Student: How does a nanobody grip a site that mixes exposed strand backbone, greasy side chains and acidic groups? My target is a Nocardia mexicana protein of peptidase inhibitor family I36, possibly just one domain.

Target: MAVASAPVIAAAPAQAALECPYPNVCFYDDSGRRTGEFNDVTSEWQNIPPGAASHGARLAYNTRNDDVAYLRFEGGKQLCLPPGQVFDLSNGTLNGIRIAKSAKCE

Starting nanobody: QVQLVESGGGLVQAEGSLRLSCLVSGDTKNVASEGWYRQAPGKQREFVARIMWDDSIKYADSVRGRFTISKDNSKKTLYLQMGSLQPEDTAVYYCRLLTIYMYWGQGTQVTVSS

Predicted starting complex, target first:
């Protein structure tokens, strides 16, 4: 019976994993396309200036286990992105990152 | 496994209102944002509204002042209150949950007649 194929309604909703090879902190546009990655632990900010692919990124994913990522935005606001977490950055314009040797945001 | 089920779509007259619901089920942790997108025939899916992990809210310019996003964590439900609807708002509306995965519902049709 060729018409017996039911719609795959029970198929999970469409999903896409945010790809980010360990130990990177990765940035993405709103569709989930990766625009850049950082993995250096530094004492100074790593700038993401206008024109860089990750400037104003929409999403950030920290794959590290023991290091937080501080994110800096236009206007000077900062956020701390804990290990293993994804943040939606839509209310800011990302312009810097600093990965620190601390497993917890202070 | 996460599932999203939209409801509340339908046919409505211009200047009318609808309230969309998105029931979120499954094990949800580390939610970065929850939001609404829409896709009109022949167009790309576009952002409508979202609530971020810190409870801040963003709207597309085309819907600011007319649409209100909200959520009820006890009911695991995301809402979109749509007012002052116009024919240009006609689309399939999708909810999205963002974790390390982007989860999408199957969508609910909204049709605004003149």
């Amino acid at each position: 019976m060729a018409v017996a194929s039911a719609p795959v309604i029970a198929a999970a909703p469409a999903q896409a994993a945010l790809e980010c090879p360990y130990p990177n902190v990765c940035f993405y546009d709103d569709s989930g396309r990766r625009t850049g990655e950082f993995n250096d632990v530094t004492s100074e900010w790593q700038n993401i200036p206008p024109g860089a692919a990750s400037h104003g990124a929409r999403l950030a994913y920290n794959t590290r286990n023991d290091d937080v990522a501080y994110l800096r935005f236009e206007g000077g606001k900062q956020l701390c992105l804990p290990p293993g977490q994804v943040f939606d950055l839509s209310n800011g314009t990302l312009n810097g990152i600093r990965i620190a040797k601390s497993a917890k945001c202070e | 496994q996460v599932q999203l089920v939209e409801s509340g779509g339908g046919l409505v007259q211009a200047e009318g209102s609808l309230r969309l619901s998105c029931l979120v089920s499954g094990d949800t942790k580390n939610v970065a944002s929850e939001g609404w997108y829409r896709q009109a025939p022949g167009k790309q899916r576009e952002f409508v509204a979202r609530i971020m992990w810190d409870d801040s809210i963003k709207y597309a310019d085309s819907v600011r002042g007319r649409f209100t996003i909200s959520k009820d964590n006890s009911k695991k439900t995301l809402y979109l209150q749509m007012g002052s609807l116009q024919p240009e708002d006609t689309a399939v509306y999708y909810c999205r949950l963002l974790t390390i995965y982007m989860y999408w519902g199957q969508g609910t049709q909204v049709t605004v007649s003149s």

Tutor: Polar groups that give up water need new partners, while greasy ones need a close fit. All structures and outcomes here are computed, not measured. Numbering runs sequentially along each chain, not by an antibody scheme. Each mutant is compared with the working design, the best so far.

Student: The binder's Trp53, in CDR2, rests against target Leu79 and Phe87. Would you keep W53Q or drop it?

Tutor: Keep it; predicted binding improves, so it enters the working design. Glutamine gives up Leu79, stays against Phe87 and hydrogen-bonds to the target's Asp88 backbone. That polar partner probably outweighs the lost ring surface.

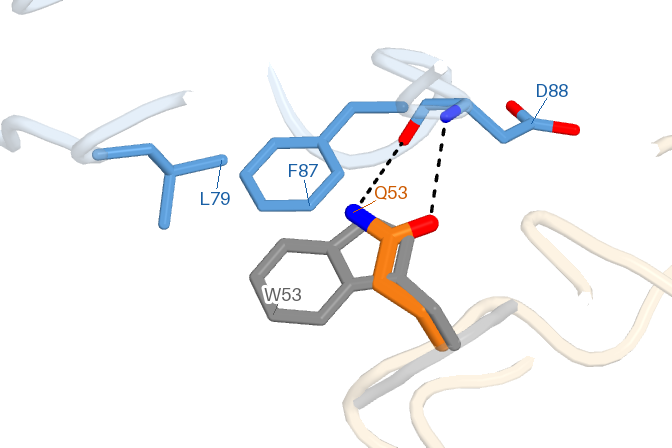
W53Q beside target Leu79, Phe87 and Asp88, with the old side chain gray, the new one orange and target residues blue. Each close-up shows one of several predicted models, with close polar atoms joined by dashes; the discussion ignores those that don't recur across predictions.

Student: Ser56, also in CDR2, grazes target Asn91. Would S56Q bind any differently?

Tutor: No, essentially no differently in the prediction. Glutamine lies against Asn91 and hydrogen-bonds to it, but may merely replace bonds to water. Serine stays.

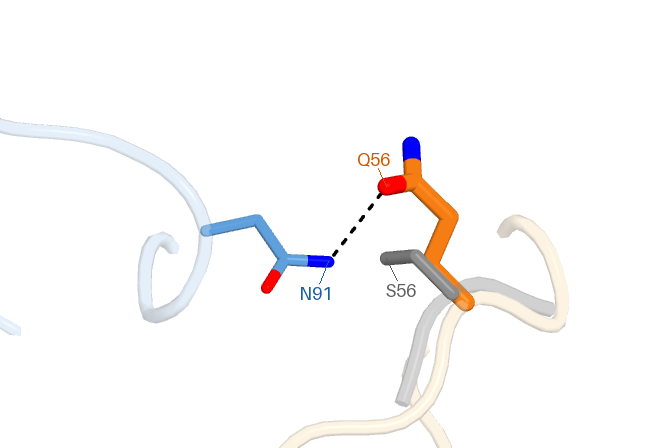
S56Q beside target Asn91.

Student: CDR2's Asp54 has no steady partner. CDR3's Met102 pairs backbones with target Ala16 and touches Ser31. Is D54Y+M102I bad news?

Tutor: Neither good nor bad, by prediction, so it is set aside. Tyrosine skims target Phe87; isoleucine meets target Leu18 and retains the Ala16 bond. That backbone pairing may matter more than the side chain.

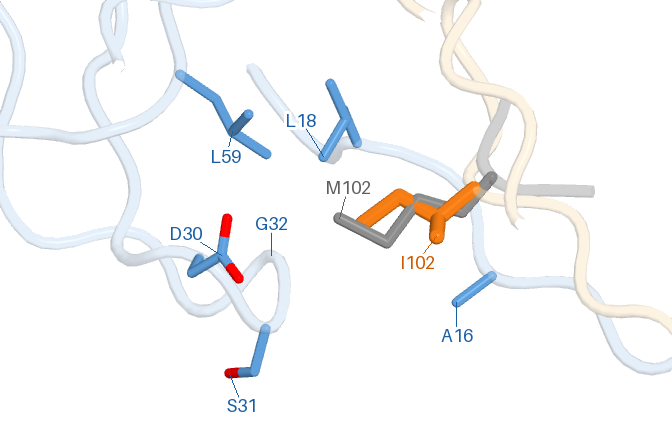
M102I among target Ala16, Leu18, Asp30, Ser31, Gly32 and Leu59.

Student: Tyr101, in CDR3, covers target Gln15 and Ala17. With Asp54 changed too, is D54A+Y101D a tighter or looser binder?

Tutor: Much looser, as modelled. Ala54 has no steady partner, Asp101 retains only Ala17, and the binder's Tyr37 and Arg50 lose their bonds to target Asp30. A carboxylate may be costly against this strand, though neither change is isolated.

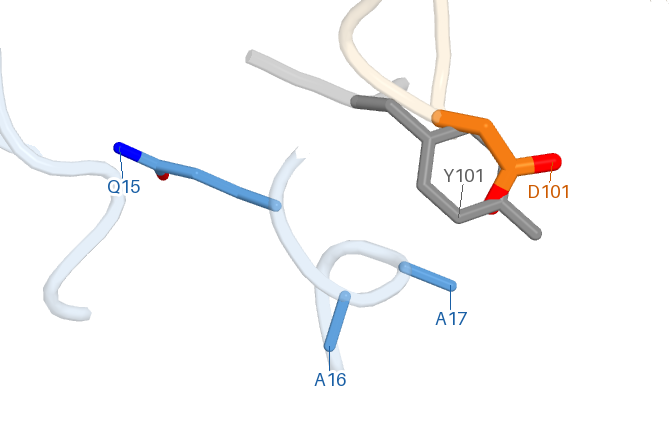
Y101D beside target Gln15, Ala16 and Ala17.

Student: CDR3's Thr99 only brushes target Leu18 and Val86. Is T99V favourable or unfavourable?

Tutor: Strongly unfavourable in the prediction, with no reliable placement of the binder. Valine is nearly threonine's shape, and those faint contacts don't explain the result. Threonine stays.

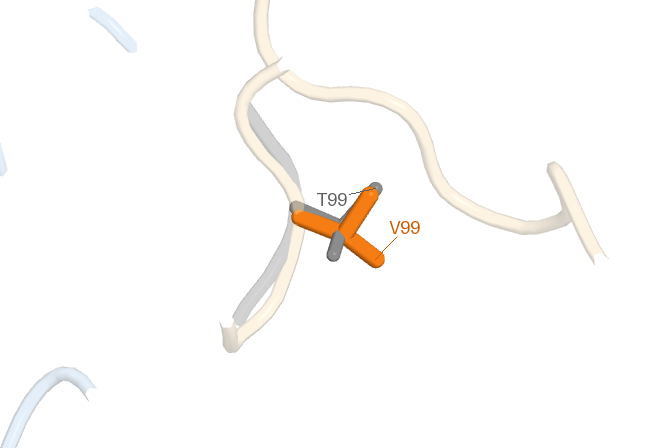
T99V, with no target residue near enough to be drawn.

Student: CDR2's Arg50 forms salt bridges with target Asp30 and Asp88 and hydrogen-bonds to Ser90. CDR3's Tyr103 leans on target Gln15. Before I order R50Y+Y103E, does it hurt binding?

Tutor: Yes, predicted binding suffers badly. Tyr50 just skims Ser90, Glu103 hardly reaches Gln15, and the binder's Met102 loses its backbone bond to target Ala16. Crowding by the ring or the added negative charge could be responsible; this pair can't separate them.

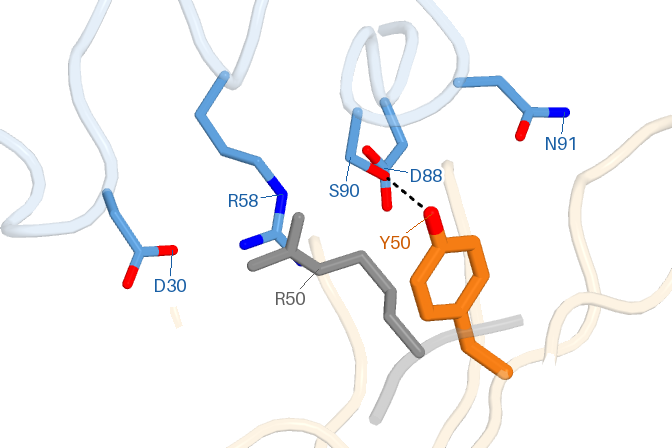
R50Y near target Asp30, Arg58, Asp88, Ser90 and Asn91.

Student: Leu98, in CDR3, sits against target Leu59. Keep L98V or drop it?

Tutor: Keep it; predicted binding improves greatly, and the working design takes it. Valine still meets Leu59, while the binder's Tyr101 gains target Ala16 and its Lys58 bonds to the target's Ser90 backbone. Perhaps a shorter, beta-branched residue, well suited to strands, lets CDR3 settle more snugly.

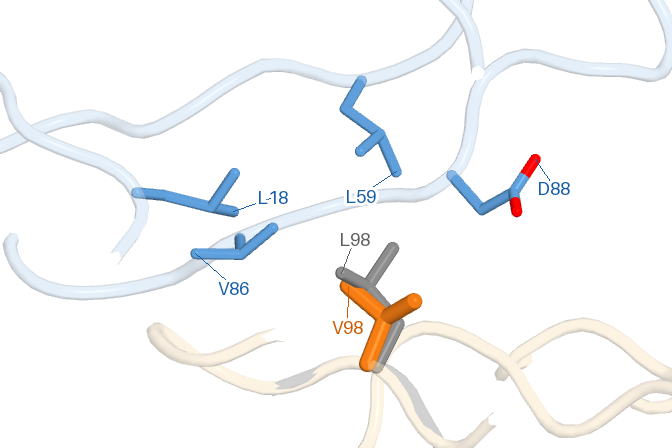
L98V among target Leu18, Leu59, Val86 and Asp88.

Student: CDR3's Arg96 holds target Asp30 by a salt bridge and a hydrogen bond to its backbone. Asp54 still lacks a steady partner. Would D54N+R96W bind differently?

Tutor: Yes, far more weakly, the prediction says. Asn54 grazes target Asn91, while Trp96 loses Asp30 and only brushes Asp88. Trading a matched charge for a bulky ring is the likelier cause, though it isn't tested alone.

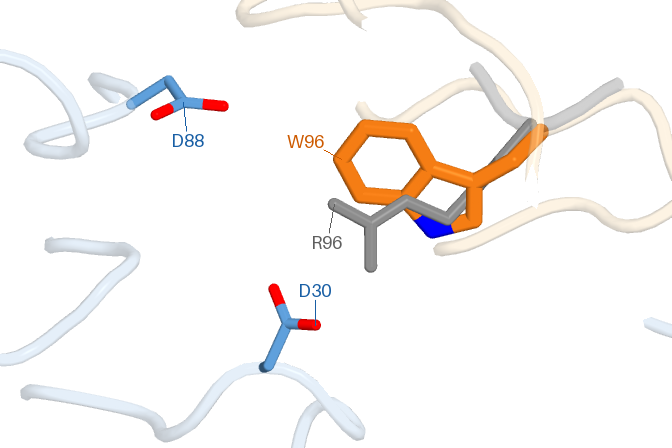
R96W near target Asp30 and Asp88.

Student: Back to Tyr103, against target Gln15. Is Y103F bad news?

Tutor: It is predicted to be neither good nor bad. Phenylalanine makes the same contact, so the hydroxyl seems dispensable. The working design stands.

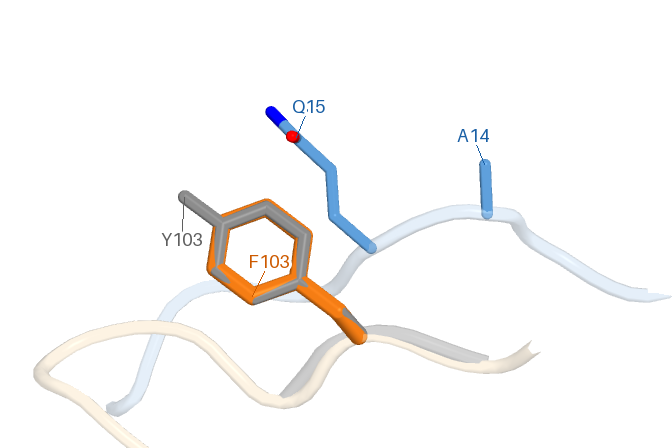
Y103F beside target Ala14 and Gln15.

Student: CDR1's Ala32 nestles against target Val86 and Phe87. Met102 pairs with target Ala16 and touches Leu18, Ser31 and Gly32. Is A32R+M102Q tighter or looser?

Tutor: Predicted to be far looser, with no trustworthy arrangement of the complex. Arginine may not fit alanine's space, or glutamine may be too polar for methionine's place. Either or both could be responsible.

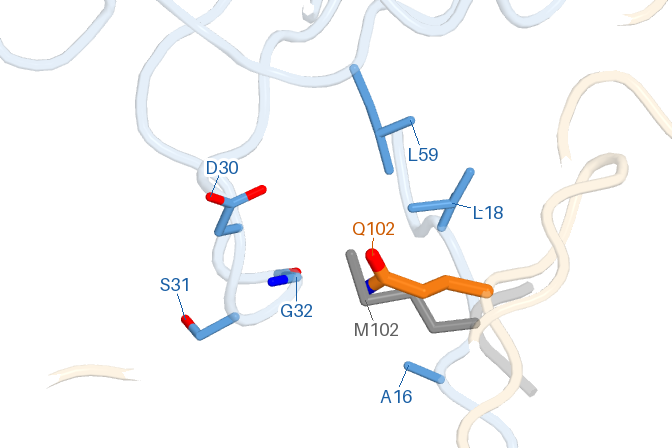
M102Q with target Ala16, Leu18, Asp30, Ser31, Gly32 and Leu59.

Student: CDR2's Met52 spans target Asp88, Ser90 and Asn91. CDR3's Ile100 pairs backbones with target Leu18 and touches Tyr61 and Val86. Is M52I+I100T favourable or unfavourable?

Tutor: Favourable in the prediction, and both changes join the working design. Ile52 retains only Asp88, and Thr100 preserves isoleucine's contacts. The binder's Gln53 now also rests on Asp88, while its Lys58 loses both the Ser90 backbone bond and its closeness to the like-charged target Arg58. Compact side chains may seat better, but neither change can claim the credit alone.

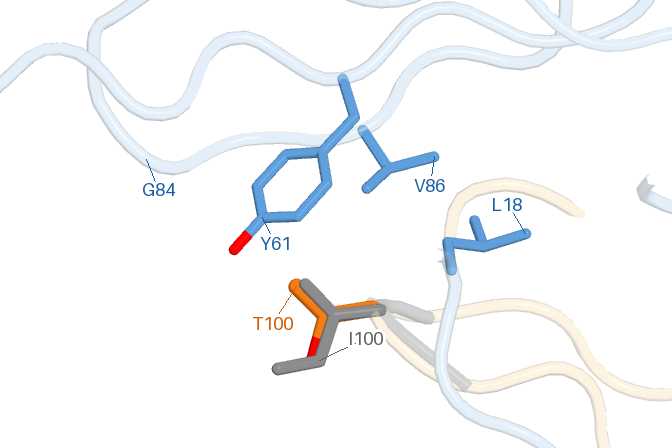
I100T among target Leu18, Tyr61, Gly84 and Val86.

Student: That Lys58, in CDR2, still touches target Ser90. Before I order K58S, does it hurt?

Tutor: No, it is predicted to be essentially neutral. Serine finds no steady partner, suggesting that lysine's contact contributes little. The change isn't adopted.

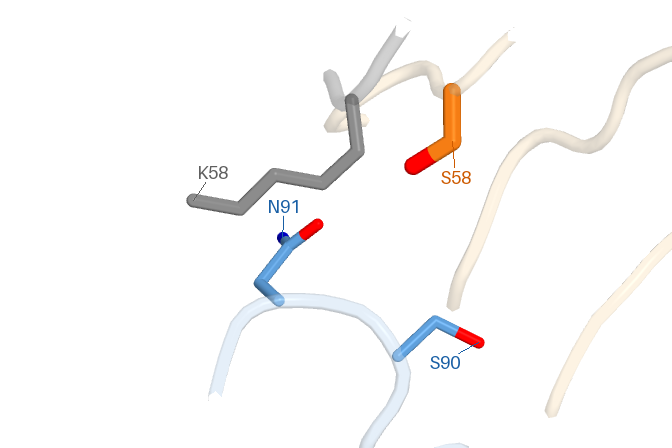
K58S near target Ser90 and Asn91.

Student: Thr99 brushes target Leu18 and Val86, and Tyr101 now covers target Ala16 and Ala17. Keep T99L+Y101T or drop it?

Tutor: Either way; predicted binding doesn't shift, so the working design stands. Both new residues keep those contacts. The binder's framework gains target Pro13 but loses the backbone bond from its Trp104 to target Ala14. Since leucine is tolerated here, a missing hydroxyl alone can't readily explain T99V.

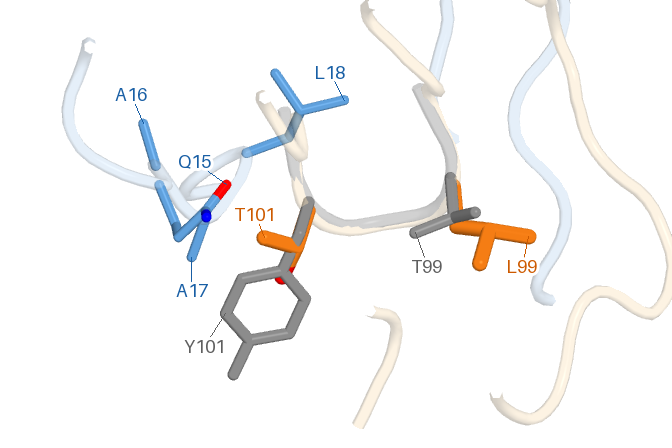
T99L+Y101T beside target Gln15, Ala16, Ala17 and Leu18.

Student: With Ala32 against target Val86 and Phe87, and Tyr101 over those alanines, would A32S+Y101M bind differently?

Tutor: Essentially no differently, as computed. Serine keeps alanine's contacts and adds a hydrogen bond to the Val86 backbone. Methionine covers both alanines, but the binder's Trp104 again loses target Ala14. Gains and losses may cancel, and neither change is retained.

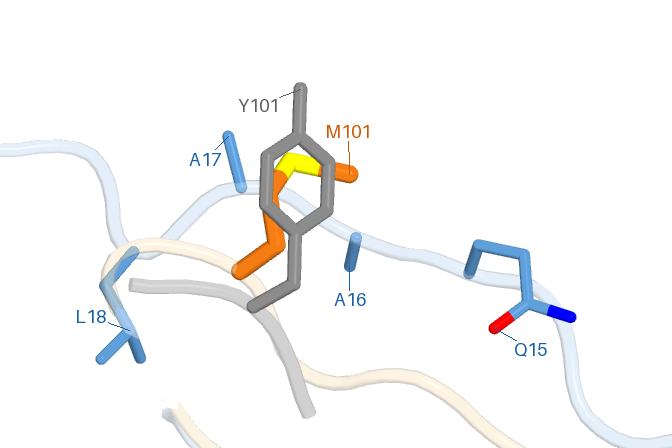
Y101M beside target Gln15, Ala16, Ala17 and Leu18.

Student: Arg50 still bridges target Asp30 and Asp88 and bonds to Ser90. Is R50L bad news?

Tutor: No, the prediction is neutral, and arginine stays. Leucine only skims target Arg58, Asp88 and Ser90. The salt bridges appear expendable, perhaps because the binder's Arg96 still serves Asp30. Their loss alone therefore probably doesn't explain R50Y+Y103E.

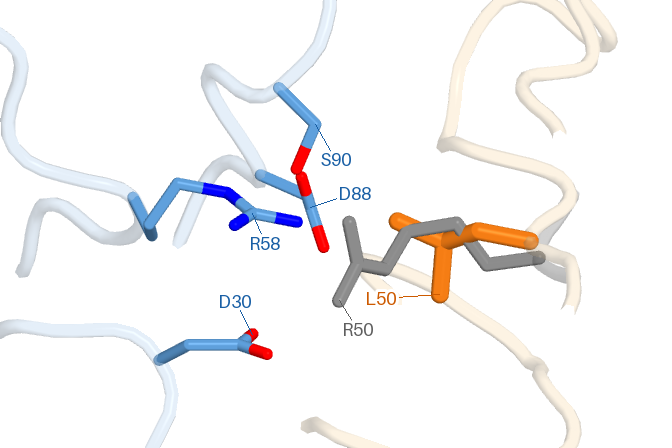
R50L near target Asp30, Arg58, Asp88 and Ser90.

Student: Tyr103 still leans on target Gln15. Is Y103N tighter or looser?

Tutor: Neither; predicted affinity matches the working design, which stands. Asparagine hydrogen-bonds to Gln15, apparently a fair exchange for the ring's contact.

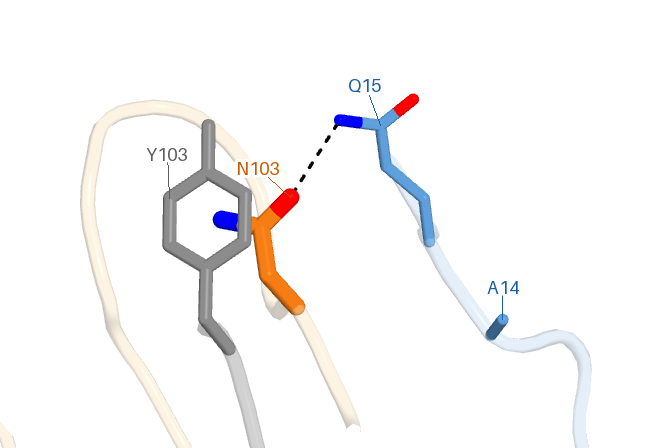
Y103N beside target Ala14 and Gln15.

Student: And Tyr101, over target Ala16 and Ala17: is Y101N favourable or unfavourable?

Tutor: Neither; it looks neutral in the prediction and isn't adopted. Asparagine touches Ala17 and bonds to its backbone, while the binder's Trp104 trades target Ala14 for Pro13. Tolerance of this similarly sized amide hints that charge was the trouble in D54A+Y101D.

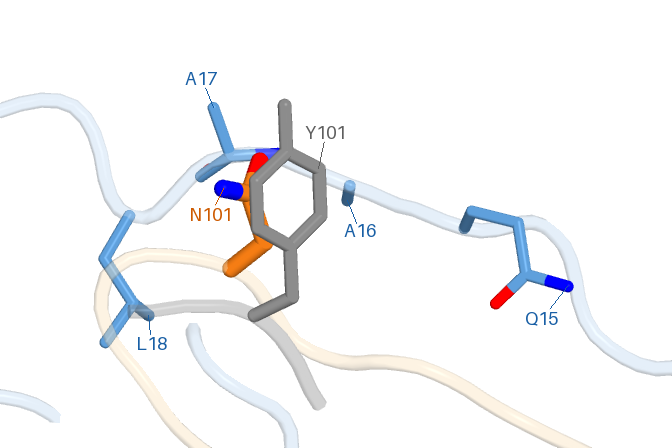
Y101N beside target Gln15, Ala16, Ala17 and Leu18.

Student: Which design is best overall?

Tutor: The one carrying M52I+W53Q+L98V+I100T. It is predicted to bind far better than the start, with a confidently modelled interface.

Final nanobody: QVQLVESGGGLVQAEGSLRLSCLVSGDTKNVASEGWYRQAPGKQREFVARIIQDDSIKYADSVRGRFTISKDNSKKTLYLQMGSLQPEDTAVYYCRLVTTYMYWGQGTQVTVSS

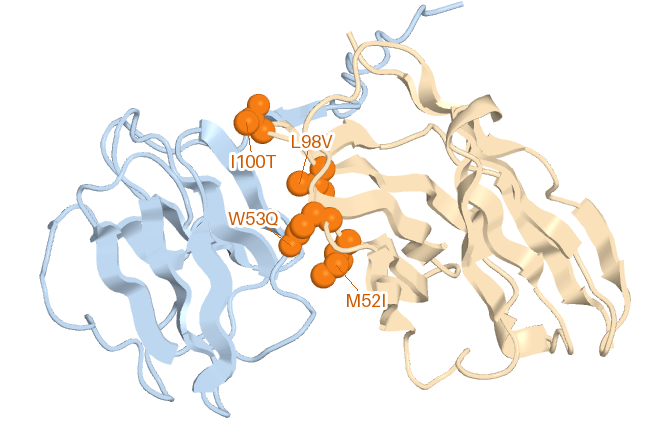
The whole final complex, with the target pale blue, the binder pale orange and side chains differing from the start as orange spheres.

Student: So what does this target want from a binder?

Tutor: The predictions favour a strand laid along the target's own: binder Thr100, Met102 and Trp104 pair backbones with target Leu18, Ala16 and Ala14, though the last bond can be traded away. They favour compact valine at binder position 98 against target Leu59, glutamine at 53 for the target's Asp88 backbone, and isoleucine at 52 together with threonine at 100.

They also appear to favour arginine at binder position 96 facing target Asp30, a small residue at 32 against target Val86 and Phe87, and a hydrophobic one at 102, though that evidence comes from paired changes. Binder positions 56 and 58 look permissive, 50 accepts leucine, and 101 and 103 take varied uncharged side chains.

Avoid valine at 99, and be wary of acids at 101 or 103, large rings at 50 or 96, and arginine at 32 with glutamine at 102. An extra hydrogen bond often leaves predicted binding unchanged; the largest computed gain comes from trimming a side chain.